# Mutating a minibinder against an actinomycete thioesterase

The target is a thioesterase from Actinomycetes: MSKIFRKSFEVRWDDVDLNGHLRSTRYLEYASTARLSFLTEAGWDIRALHKGGFAVVLLSEEVRYLRELFFAEQLSVSCEVVGLSTDGSRWRIRHAVSREDGGQAAVIRSLGACIDVQARKITAPLPGLRAALEAARSDVCEVIASRP

The starting minibinder: GRRVRIVTVGGETYLVVLDGDNVYVINADNLEDYDEESAREFIDLFFNNGFFIPGVKYVVRYRNAAFMDENFDDDFFDPETKRELAAALRELR

A model of the two together, with the target as the first chain:
Amino acid sequence: MSKIFRKSFEVRWDDVDLNGHLRSTRYLEYASTARLSFLTEAGWDIRALHKGGFAVVLLSEEVRYLRELFFAEQLSVSCEVVGLSTDGSRWRIRHAVSREDGGQAAVIRSLGACIDVQARKITAPLPGLRAALEAARSDVCEVIASRP
Amino acid sequence: GRRVRIVTVGGETYLVVLDGDNVYVINADNLEDYDEESAREFIDLFFNNGFFIPGVKYVVRYRNAAFMDENFDDDFFDPETKRELAAALRELR
Repeated sequence: MSKIFRKSFEVRWDDVDLNGHLRSTRYLEYASTARLSFLTEAGWDIRALHKGGFAVVLLSEEVRYLRELFFAEQLSVSCEVVGLSTDGSRWRIRHAVSREDGGQAAVIRSLGACIDVQARKITAPLPGLRAALEAARSDVCEVIASRP
Repeated sequence: GRRVRIVTVGGETYLVVLDGDNVYVINADNLEDYDEESAREFIDLFFNNGFFIPGVKYVVRYRNAAFMDENFDDDFFDPETKRELAAALRELR
């Protein structure tokens, strides 16, 4: 059984409100860091992702909040590939933001794509990146819409 | 500062918020009852506090470039809803 990628964090003082709770927008920033770490471990660091006239972009993120997170609390953010378009141009990653006790604090679904920078159009990913995304597909991964 | 617009489409009401280069689309309970003052109070709470803001169902964040690209396909909203949200964003810019 494959392990789902997770990155650990501690809630930072700079990210909390006056009550010591993680601010609503900061959940998304931890997920962004986890997502880049996931790709980096798969051999696709920042430099590789912006090579040859192509860039990887984040199109959208949906977040649903479930529980608060408090200053200095330990948490983890998962990366699970749950959607991939037929041409490989788009992928959906689910992030579970989990407290140390195992309870979910938020669920985030991100939609990523590869862009031909010169043409300013979504395009199929580099072959190695597609292979990495396919290797990380979860058992529940679905085919998602391709661009018209 | 942040700029906000209340948008009703397809029987749902949203807050569309422009915050620097990011766009937030917020769905929450009873947004159809909001006026400009209550919408501004809501977004202040959302951006400055934790998730305890009552009634938030979900939030979708877009980068400006992705939201403006007509070839962009986002399955969180249907095409008509995306067009109305994009129109509201253009008015905020």

Every structure and effect described here is computed, not measured.

## Design 1: Asn49Tyr, Tyr58Asp, Tyr62His

The binder's loop residue Asn49 hydrogen-bonds to the target's Ser24, while its strand residues Tyr58 and Tyr62 rest on target Arg64 and Ser60. When these mutations enter the starting design, predicted binding declines sharply.

Asp58 forms a salt bridge with target Arg64, and His62 stays on Ser60. But the binder shifts, Tyr49 bonds to target Arg23 instead, and the binder's Tyr24, Phe46 and Phe47 all leave target Thr25. That lost packing may outweigh the new charge pair.

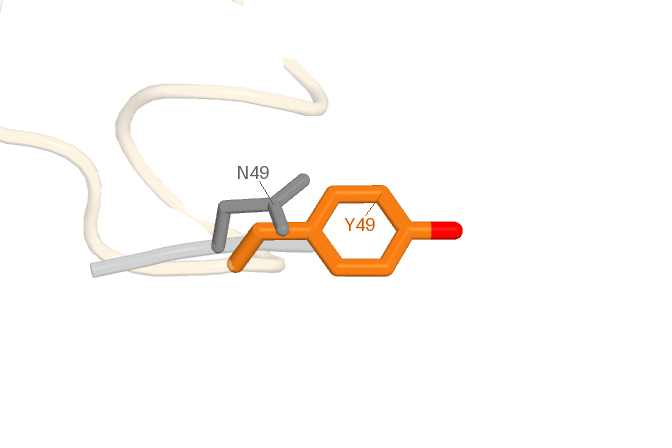
Asn49Tyr, with no target residue near enough to draw; close-ups show old side chains in gray, new ones in orange and target residues in blue. Dashes in these pictures mark polar contacts in a single prediction; the description keeps to bonds found in a majority of the models.

## Design 2: Phe51Tyr, Phe72Tyr

Both binder positions are in loops: Phe51 lies along target residues Tyr65 to Glu68, and Phe72 touches target Leu59. When both gain a hydroxyl, the modelled complex is about as tight as before, so the starting design remains the current lead.

Tyr51 adds a hydrogen bond to the target's Leu66 backbone, and Tyr72 also reaches target Ile122. The extra contacts bring no clear benefit.

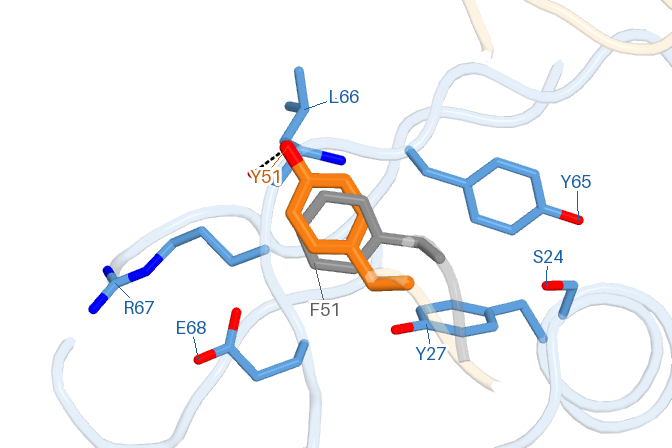
Phe51Tyr beside target Ser24, Tyr27 and Tyr65 to Glu68.

## Design 3: Phe52Leu, Asn71Asp

In the binder's loops, Phe52 only grazes target Glu68, and Asn71 makes a backbone hydrogen bond to target Arg147. After these mutations, the binder is predicted to hold on more tightly, and this becomes the current lead.

Leu52 nestles against target Ser24, Tyr27, Tyr65 and Glu68, while Asp71 has no lasting contact. The binder's Gly50 takes over from Asn49 in bonding to target Ser24. Leucine may fit where the rigid ring could not, though neither mutation is tested alone.

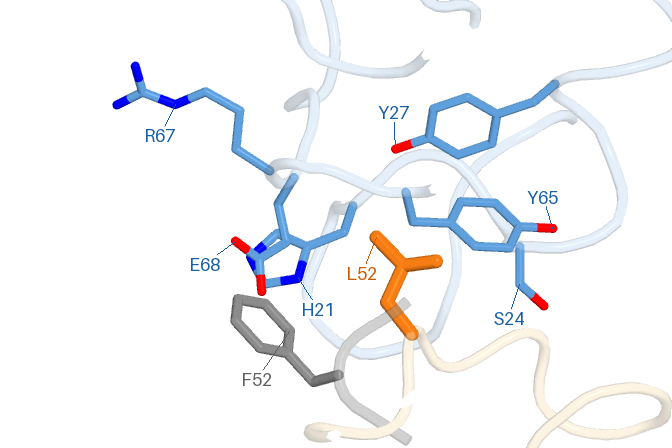
Phe52Leu among target Ser24, Tyr27, Tyr65 and Glu68.

## Design 4: Val59Leu, Asn64Glu, Ala66Lys

The binder's Val59 pairs backbone to backbone with target Val63, joining two strands. In the following binder loop, Asn64 bonds to the target's Leu58 backbone, and Ala66 has no steady partner. With these mutations, computed binding comes out weaker than for the current lead.

Leu59 keeps the pairing and Lys66 bonds to target Arg120, but Glu64 trades its hydrogen bond for packing on target Val57. That trade, or leucine's lower preference for strands, could be responsible.

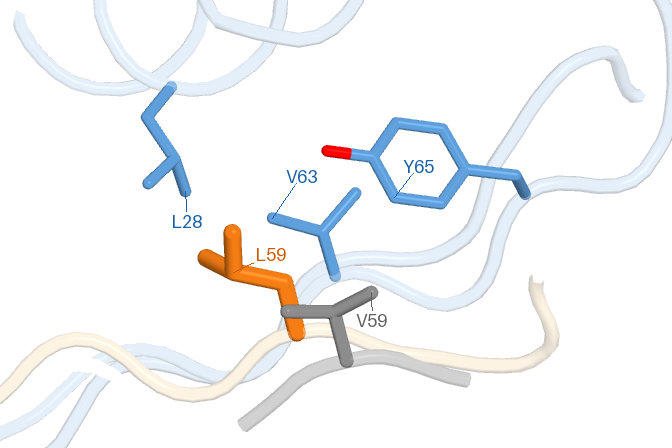
Val59Leu near target Leu28, Val63 and Tyr65.

## Design 5: Asn48Arg, Tyr62Val

Asn48, in the binder's first helix, makes a backbone hydrogen bond to target Arg23, and Tyr62 covers target Ser60. Here's the takeaway for this pair: predicted binding deteriorates.

Both new residues barely reach the target, and the binder's Asp69 loses its salt bridge to target Arg147. Valine is probably too short to replace the ring, and Arg48 brings positive charge near another arginine.

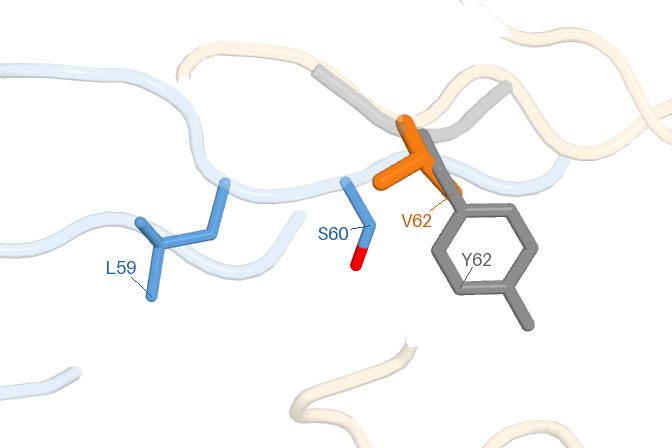
Tyr62Val beside target Leu59 and Ser60.

## Design 6: Phe51Arg, Arg63Pro, Asp75Gly

Among the binder's loops, Phe51 now touches target Asp17, Arg63 pairs with the target's Leu59 backbone, and Asp75 forms a salt bridge with target Arg92. This variant is expected to bind more strongly, and it becomes the current lead, carrying five mutations.

The binder repositions. Arg51 lies against target His21 and Glu68, Pro63 packs on Leu58, and Gly75 hardly touches Arg92. The binder's Asn49 regains its bonds to target Ser24. Arginine may suit the acidic neighborhood and proline may stiffen its loop, but their contributions cannot be separated.

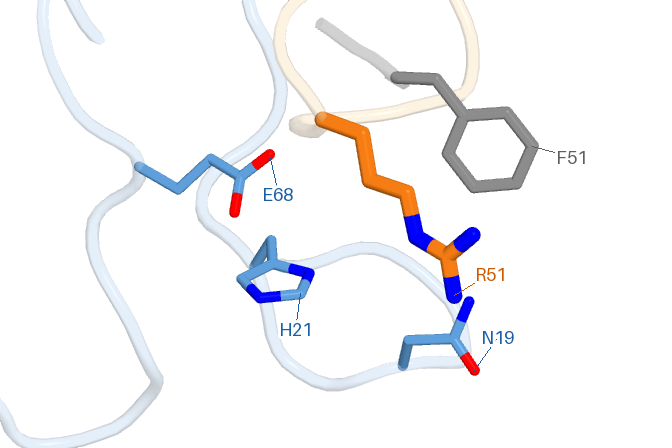
Phe51Arg near target Asn19, His21 and Glu68.

## Design 7: Val59Ile, Val60Lys

On the binder's pairing strand, Val59 bonds to target Val63 and Val60 rests on target Glu62. When these mutations enter the current lead, predicted binding drops steeply.

Ile59 keeps the pairing and packs on target Val63 and Tyr65, while Lys60 lies on Glu61 and Glu62. Elsewhere, the binder's Tyr58, Phe67 and Phe76 each lose some packing. The larger side chains may disturb their neighbors, though the contacts hardly explain so large a drop.

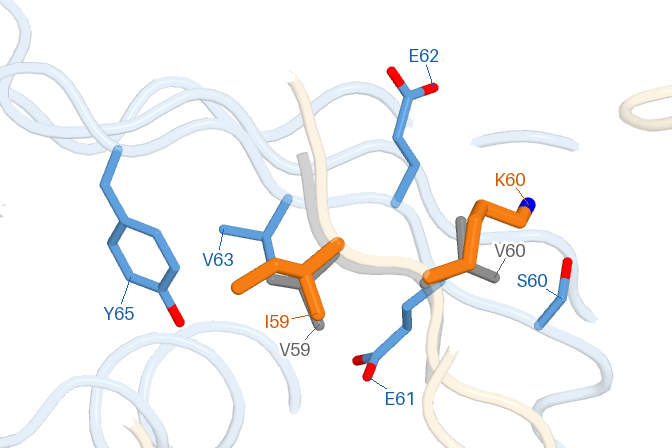
Val59Ile and Val60Lys along target Ser60 to Val63 and Tyr65.

## Design 8: Phe47Arg, Tyr58Phe, Arg61Tyr

The binder's helical Phe47 sits on target Thr25, and Tyr58 on target Glu62 and Arg64. Its Arg61 packs on target Leu28 and holds Glu61 by both a backbone bond and a salt bridge. When all three change, the modelled complex is much weaker.

The strand slips: Phe58 now pairs with target Val63, Tyr61 moves to Ser60, and Arg47 scarcely touches Thr25. Losing Arg61's anchoring plausibly contributes to the slide.

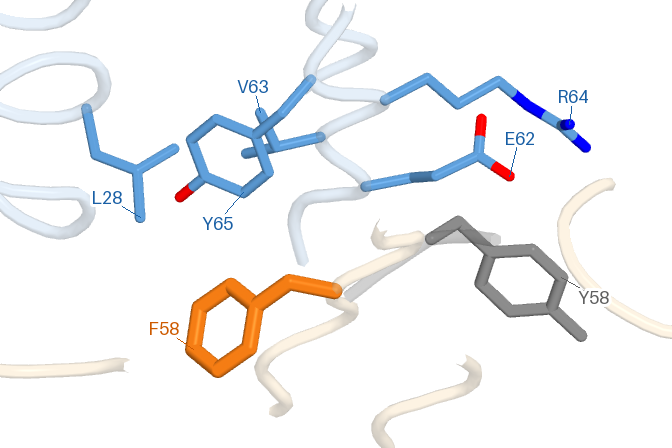
Tyr58Phe near target Leu28 and Glu62 to Tyr65.

## Design 9: Val59His, Tyr62Arg, Phe72Ile

Besides the binder's Val59 and Tyr62, on target Val63 and Ser60, this changes Phe72, now cradled by target Arg90, Leu111, Ala145 and Pro148. After these mutations, the binder is predicted to hold on far more loosely than the current lead.

His59 loses the backbone pairing, Arg62 makes only glancing contact, and Ile72 moves to target Leu59. The disrupted strand is a likely cause.

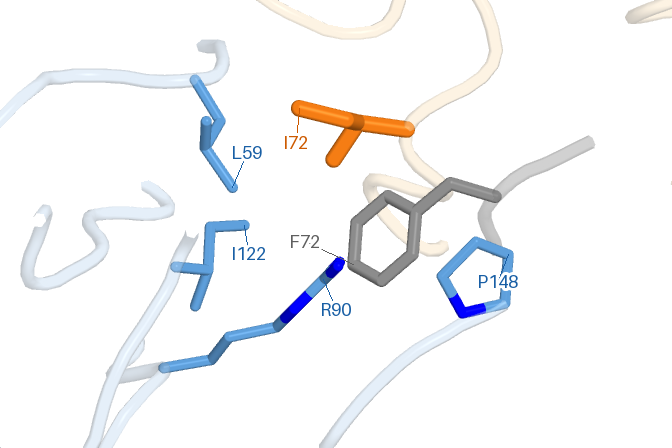
Phe72Ile near target Leu59, Arg90, Ile122 and Pro148.

## Design 10: Phe46Trp, Arg61Ser

The binder's helical Phe46 packs on target Ser24, Thr25 and Tyr65, while Arg61 grips target Leu28 and Glu61. With these mutations, computed binding comes out weaker than for the current lead.

Trp46 adds contact with target Leu28 and a hydrogen bond to Tyr65. Ser61 keeps only the backbone pairing, suggesting that the bigger ring cannot repay arginine's lost packing and salt bridge.

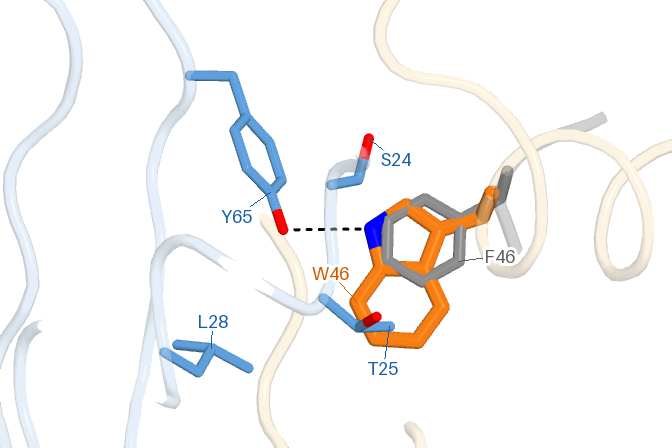
Phe46Trp among target Ser24, Thr25, Leu28 and Tyr65.

## Design 11: Lys57Arg, Phe76Leu

The binder's strand residue Lys57 brushes target Arg64, and its loop residue Phe76 spans target Ser60 to Glu62 and Arg109. The takeaway here: predicted binding holds steady, and the current lead stays.

Arg57 remains peripheral, and Leu76 touches only target Glu62. The ring's wider reach appears dispensable.

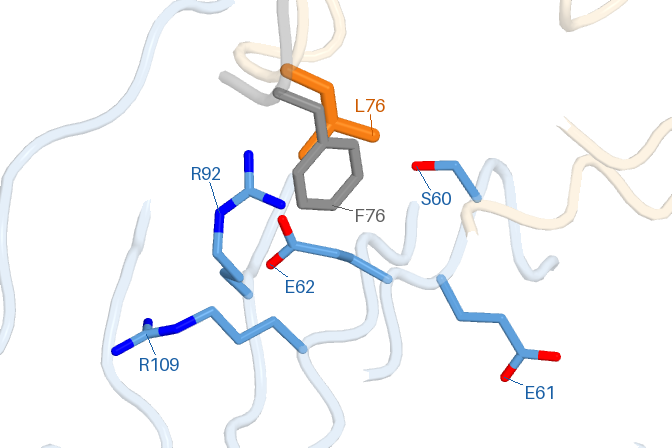
Phe76Leu near target Ser60 to Glu62, Arg92 and Arg109.

## Design 12: Arg51Tyr, Leu52Pro, Tyr58Met

The binder's Arg51 touches target His21 and Glu68, Leu52 lines target Tyr65 to Glu68, and Tyr58 covers target Glu62 and Arg64. This variant is expected to bind about as strongly as the current lead, which is retained.

Pro52 largely withdraws, but Tyr51 takes over the stretch it leaves, and Met58 keeps tyrosine's partners. Apparently either loop position can cover this patch.

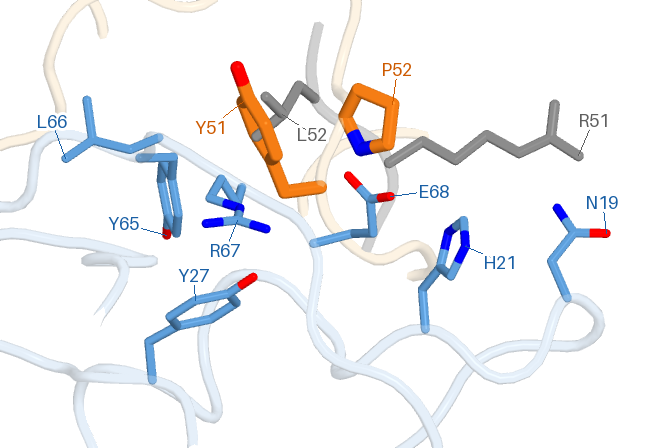
Arg51Tyr and Leu52Pro beside target His21 and Tyr65 to Glu68.

## Design 13: Asn49Glu, Ala66Leu

The binder's Asn49 hydrogen-bonds to target Ser24, while Ala66 has no consistent contact. When these mutations enter the current lead, predicted binding declines.

Leu66 finds target Leu59, and Glu49 switches to target Arg23. As with Tyr49 earlier, the binder's Phe46 leaves target Thr25, hinting that larger residues at 49 unsettle the neighboring helix.

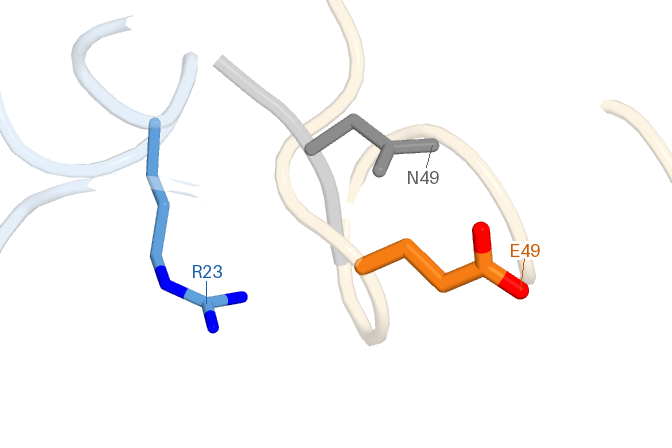
Asn49Glu beside target Arg23.

## Design 14: Tyr58Ala, Pro63Leu, Phe72Val

The binder's Tyr58 covers target Glu62 and Arg64, Pro63 touches target Leu58, and Phe72 occupies the patch around target Leu111. When all three are replaced, the modelled complex is much weaker.

Leu63 gains a backbone bond to target Leu59, but Ala58 loses Glu62 and Val72 barely reaches its patch. Shrinking two large side chains together probably removes too much packing.

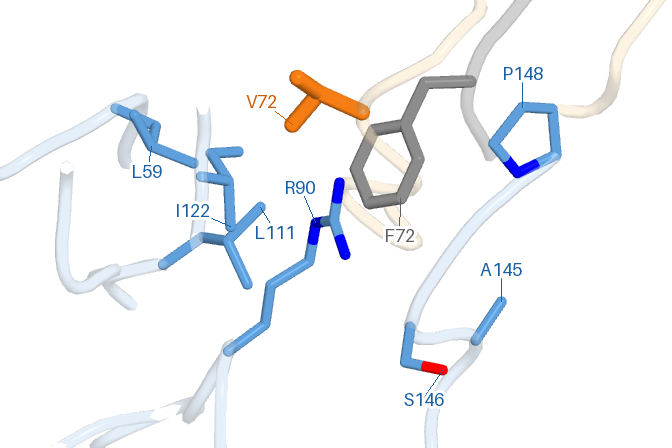
Phe72Val near target Leu59, Arg90, Leu111 and Pro148.

## Design 15: Val59Lys, Tyr62Phe

The binder's Val59 pairs with target Val63, and Tyr62 rests on target Ser60. After these mutations, the binder is predicted to hold on far more loosely than the current lead.

The pose is too uncertain to read contacts from. A charge in valine's hydrophobic surroundings is a plausible problem, though the missing hydroxyl could also matter.

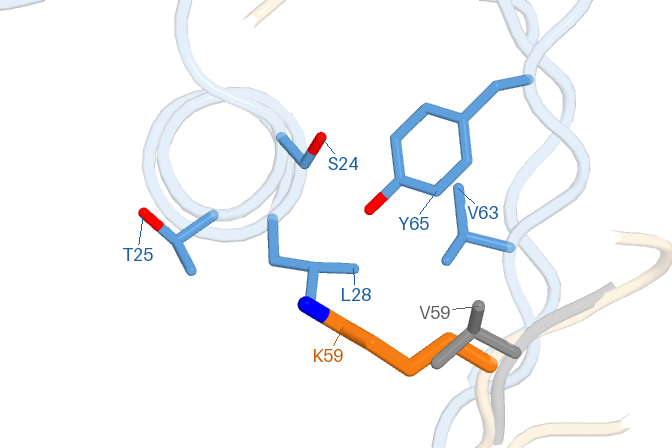
Val59Lys near target Thr25, Leu28, Val63 and Tyr65.

## Design 16: Phe47Tyr, Arg61Leu, Phe76Val

The binder's Phe47 contacts target Thr25, Arg61 holds target Leu28 and Glu61, and Phe76 spans target Ser60 to Glu62 and Arg109. With these mutations, computed binding comes out weaker than for the current lead.

Tyr47 stays put, and Val76 keeps only target Glu62, as Leu76 did harmlessly. Leu61 preserves the backbone pairing and Leu28 contact, which points to the missing salt bridge as a likely cost.

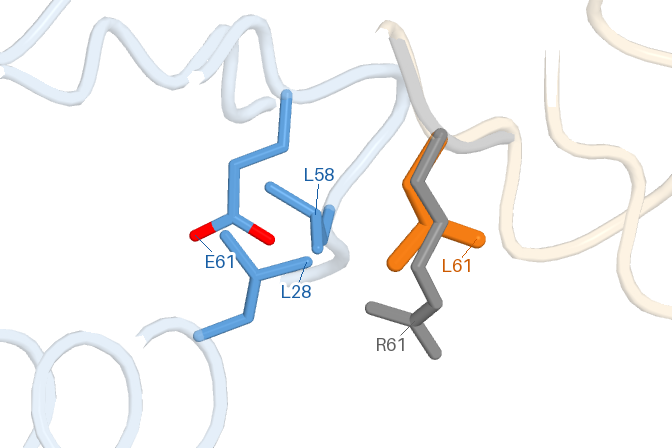
Arg61Leu near target Leu28, Leu58 and Glu61.

## Design 17: Phe47Met, Val59Asp, Phe76Leu

The binder's Phe47 sits on target Thr25, Val59 pairs with target Val63, and Phe76 lies across the same target strand. The takeaway for this trio: predicted binding deteriorates badly.

The binder shifts, Met47 loses steady contact, Asp59 abandons the pairing for target Arg64, and Leu76 touches Ser60. Since Phe76Leu was tolerated earlier, suspicion falls on the other two, especially aspartate, a poor strand former.

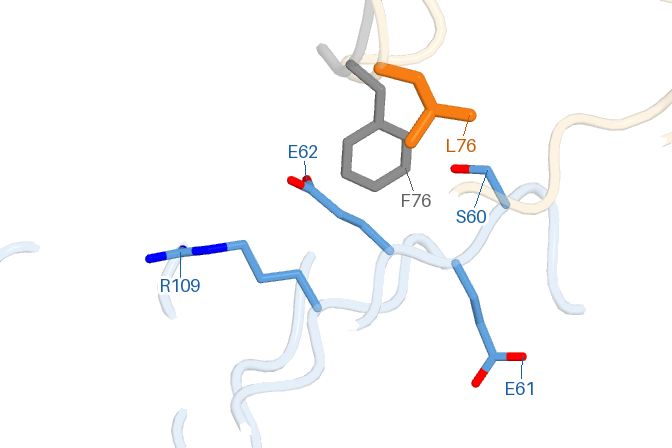
Phe76Leu beside target Ser60 to Glu62 and Arg109.

## Design 18: Val60Tyr, Phe72Leu

The binder's Val60 rests on target Glu62, and Phe72 on target Arg90, Leu111, Ala145 and Pro148. This variant is expected to bind about as strongly as the current lead, which stays.

Tyr60 keeps target Glu62, Leu72 moves to target Leu59, and the binder's Val59 adds packing on target Val63 and Tyr65. Position 72 evidently need not be aromatic.

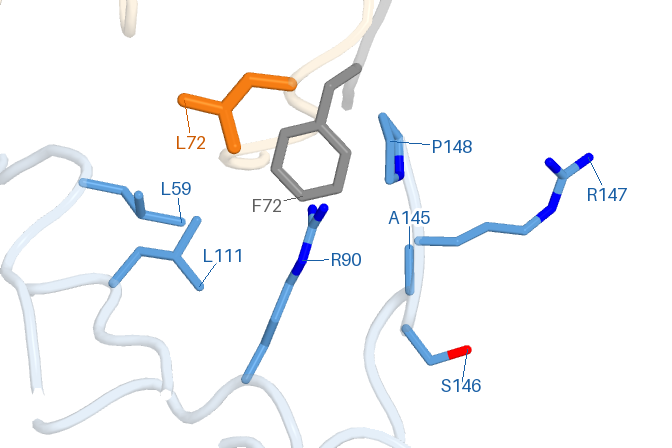
Phe72Leu near target Leu59, Arg90, Leu111 and Ala145 to Pro148.

## What this target wants

The best overall is Design 6, combining Phe51Arg, Phe52Leu, Arg63Pro, Asn71Asp and Asp75Gly. Its modelled interface is confident, and it is predicted to bind far better than the start.

Its sequence: GRRVRIVTVGGETYLVVLDGDNVYVINADNLEDYDEESAREFIDLFFNNGRLIPGVKYVVRYPNAAFMDEDFDDGFFDPETKRELAAALRELR

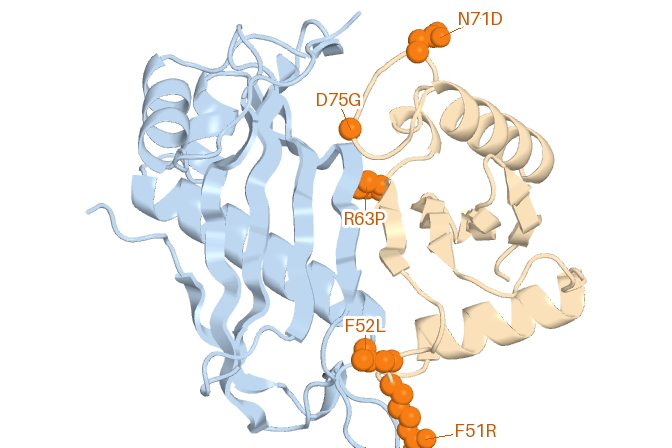
The final complex, with the target pale blue, the binder pale orange and side chains that differ from the start as orange spheres.

The predictions favor a binder strand paired with target Glu61 to Val63. It does best with compact valine at 59, arginine at 61 to reach target Leu28 and Glu61, tyrosine at 62, and tyrosine or methionine at 58. Every design replacing binder position 59, 61 or 62 fares worse, although always alongside other mutations.

They also favor the binder's Phe46 and Phe47 against target Thr25, Asn49 beside target Ser24, and either Leu52 or Tyr51 covering target Tyr65 to Glu68. Binder positions 72 and 76 accept phenylalanine or leucine.

The changes to avoid are polar or charged residues at binder position 59, larger ones at 49, and shrinking several packing residues at once. In these models, an added hydrogen bond or salt bridge is no reliable gain when existing packing or strand pairing is lost.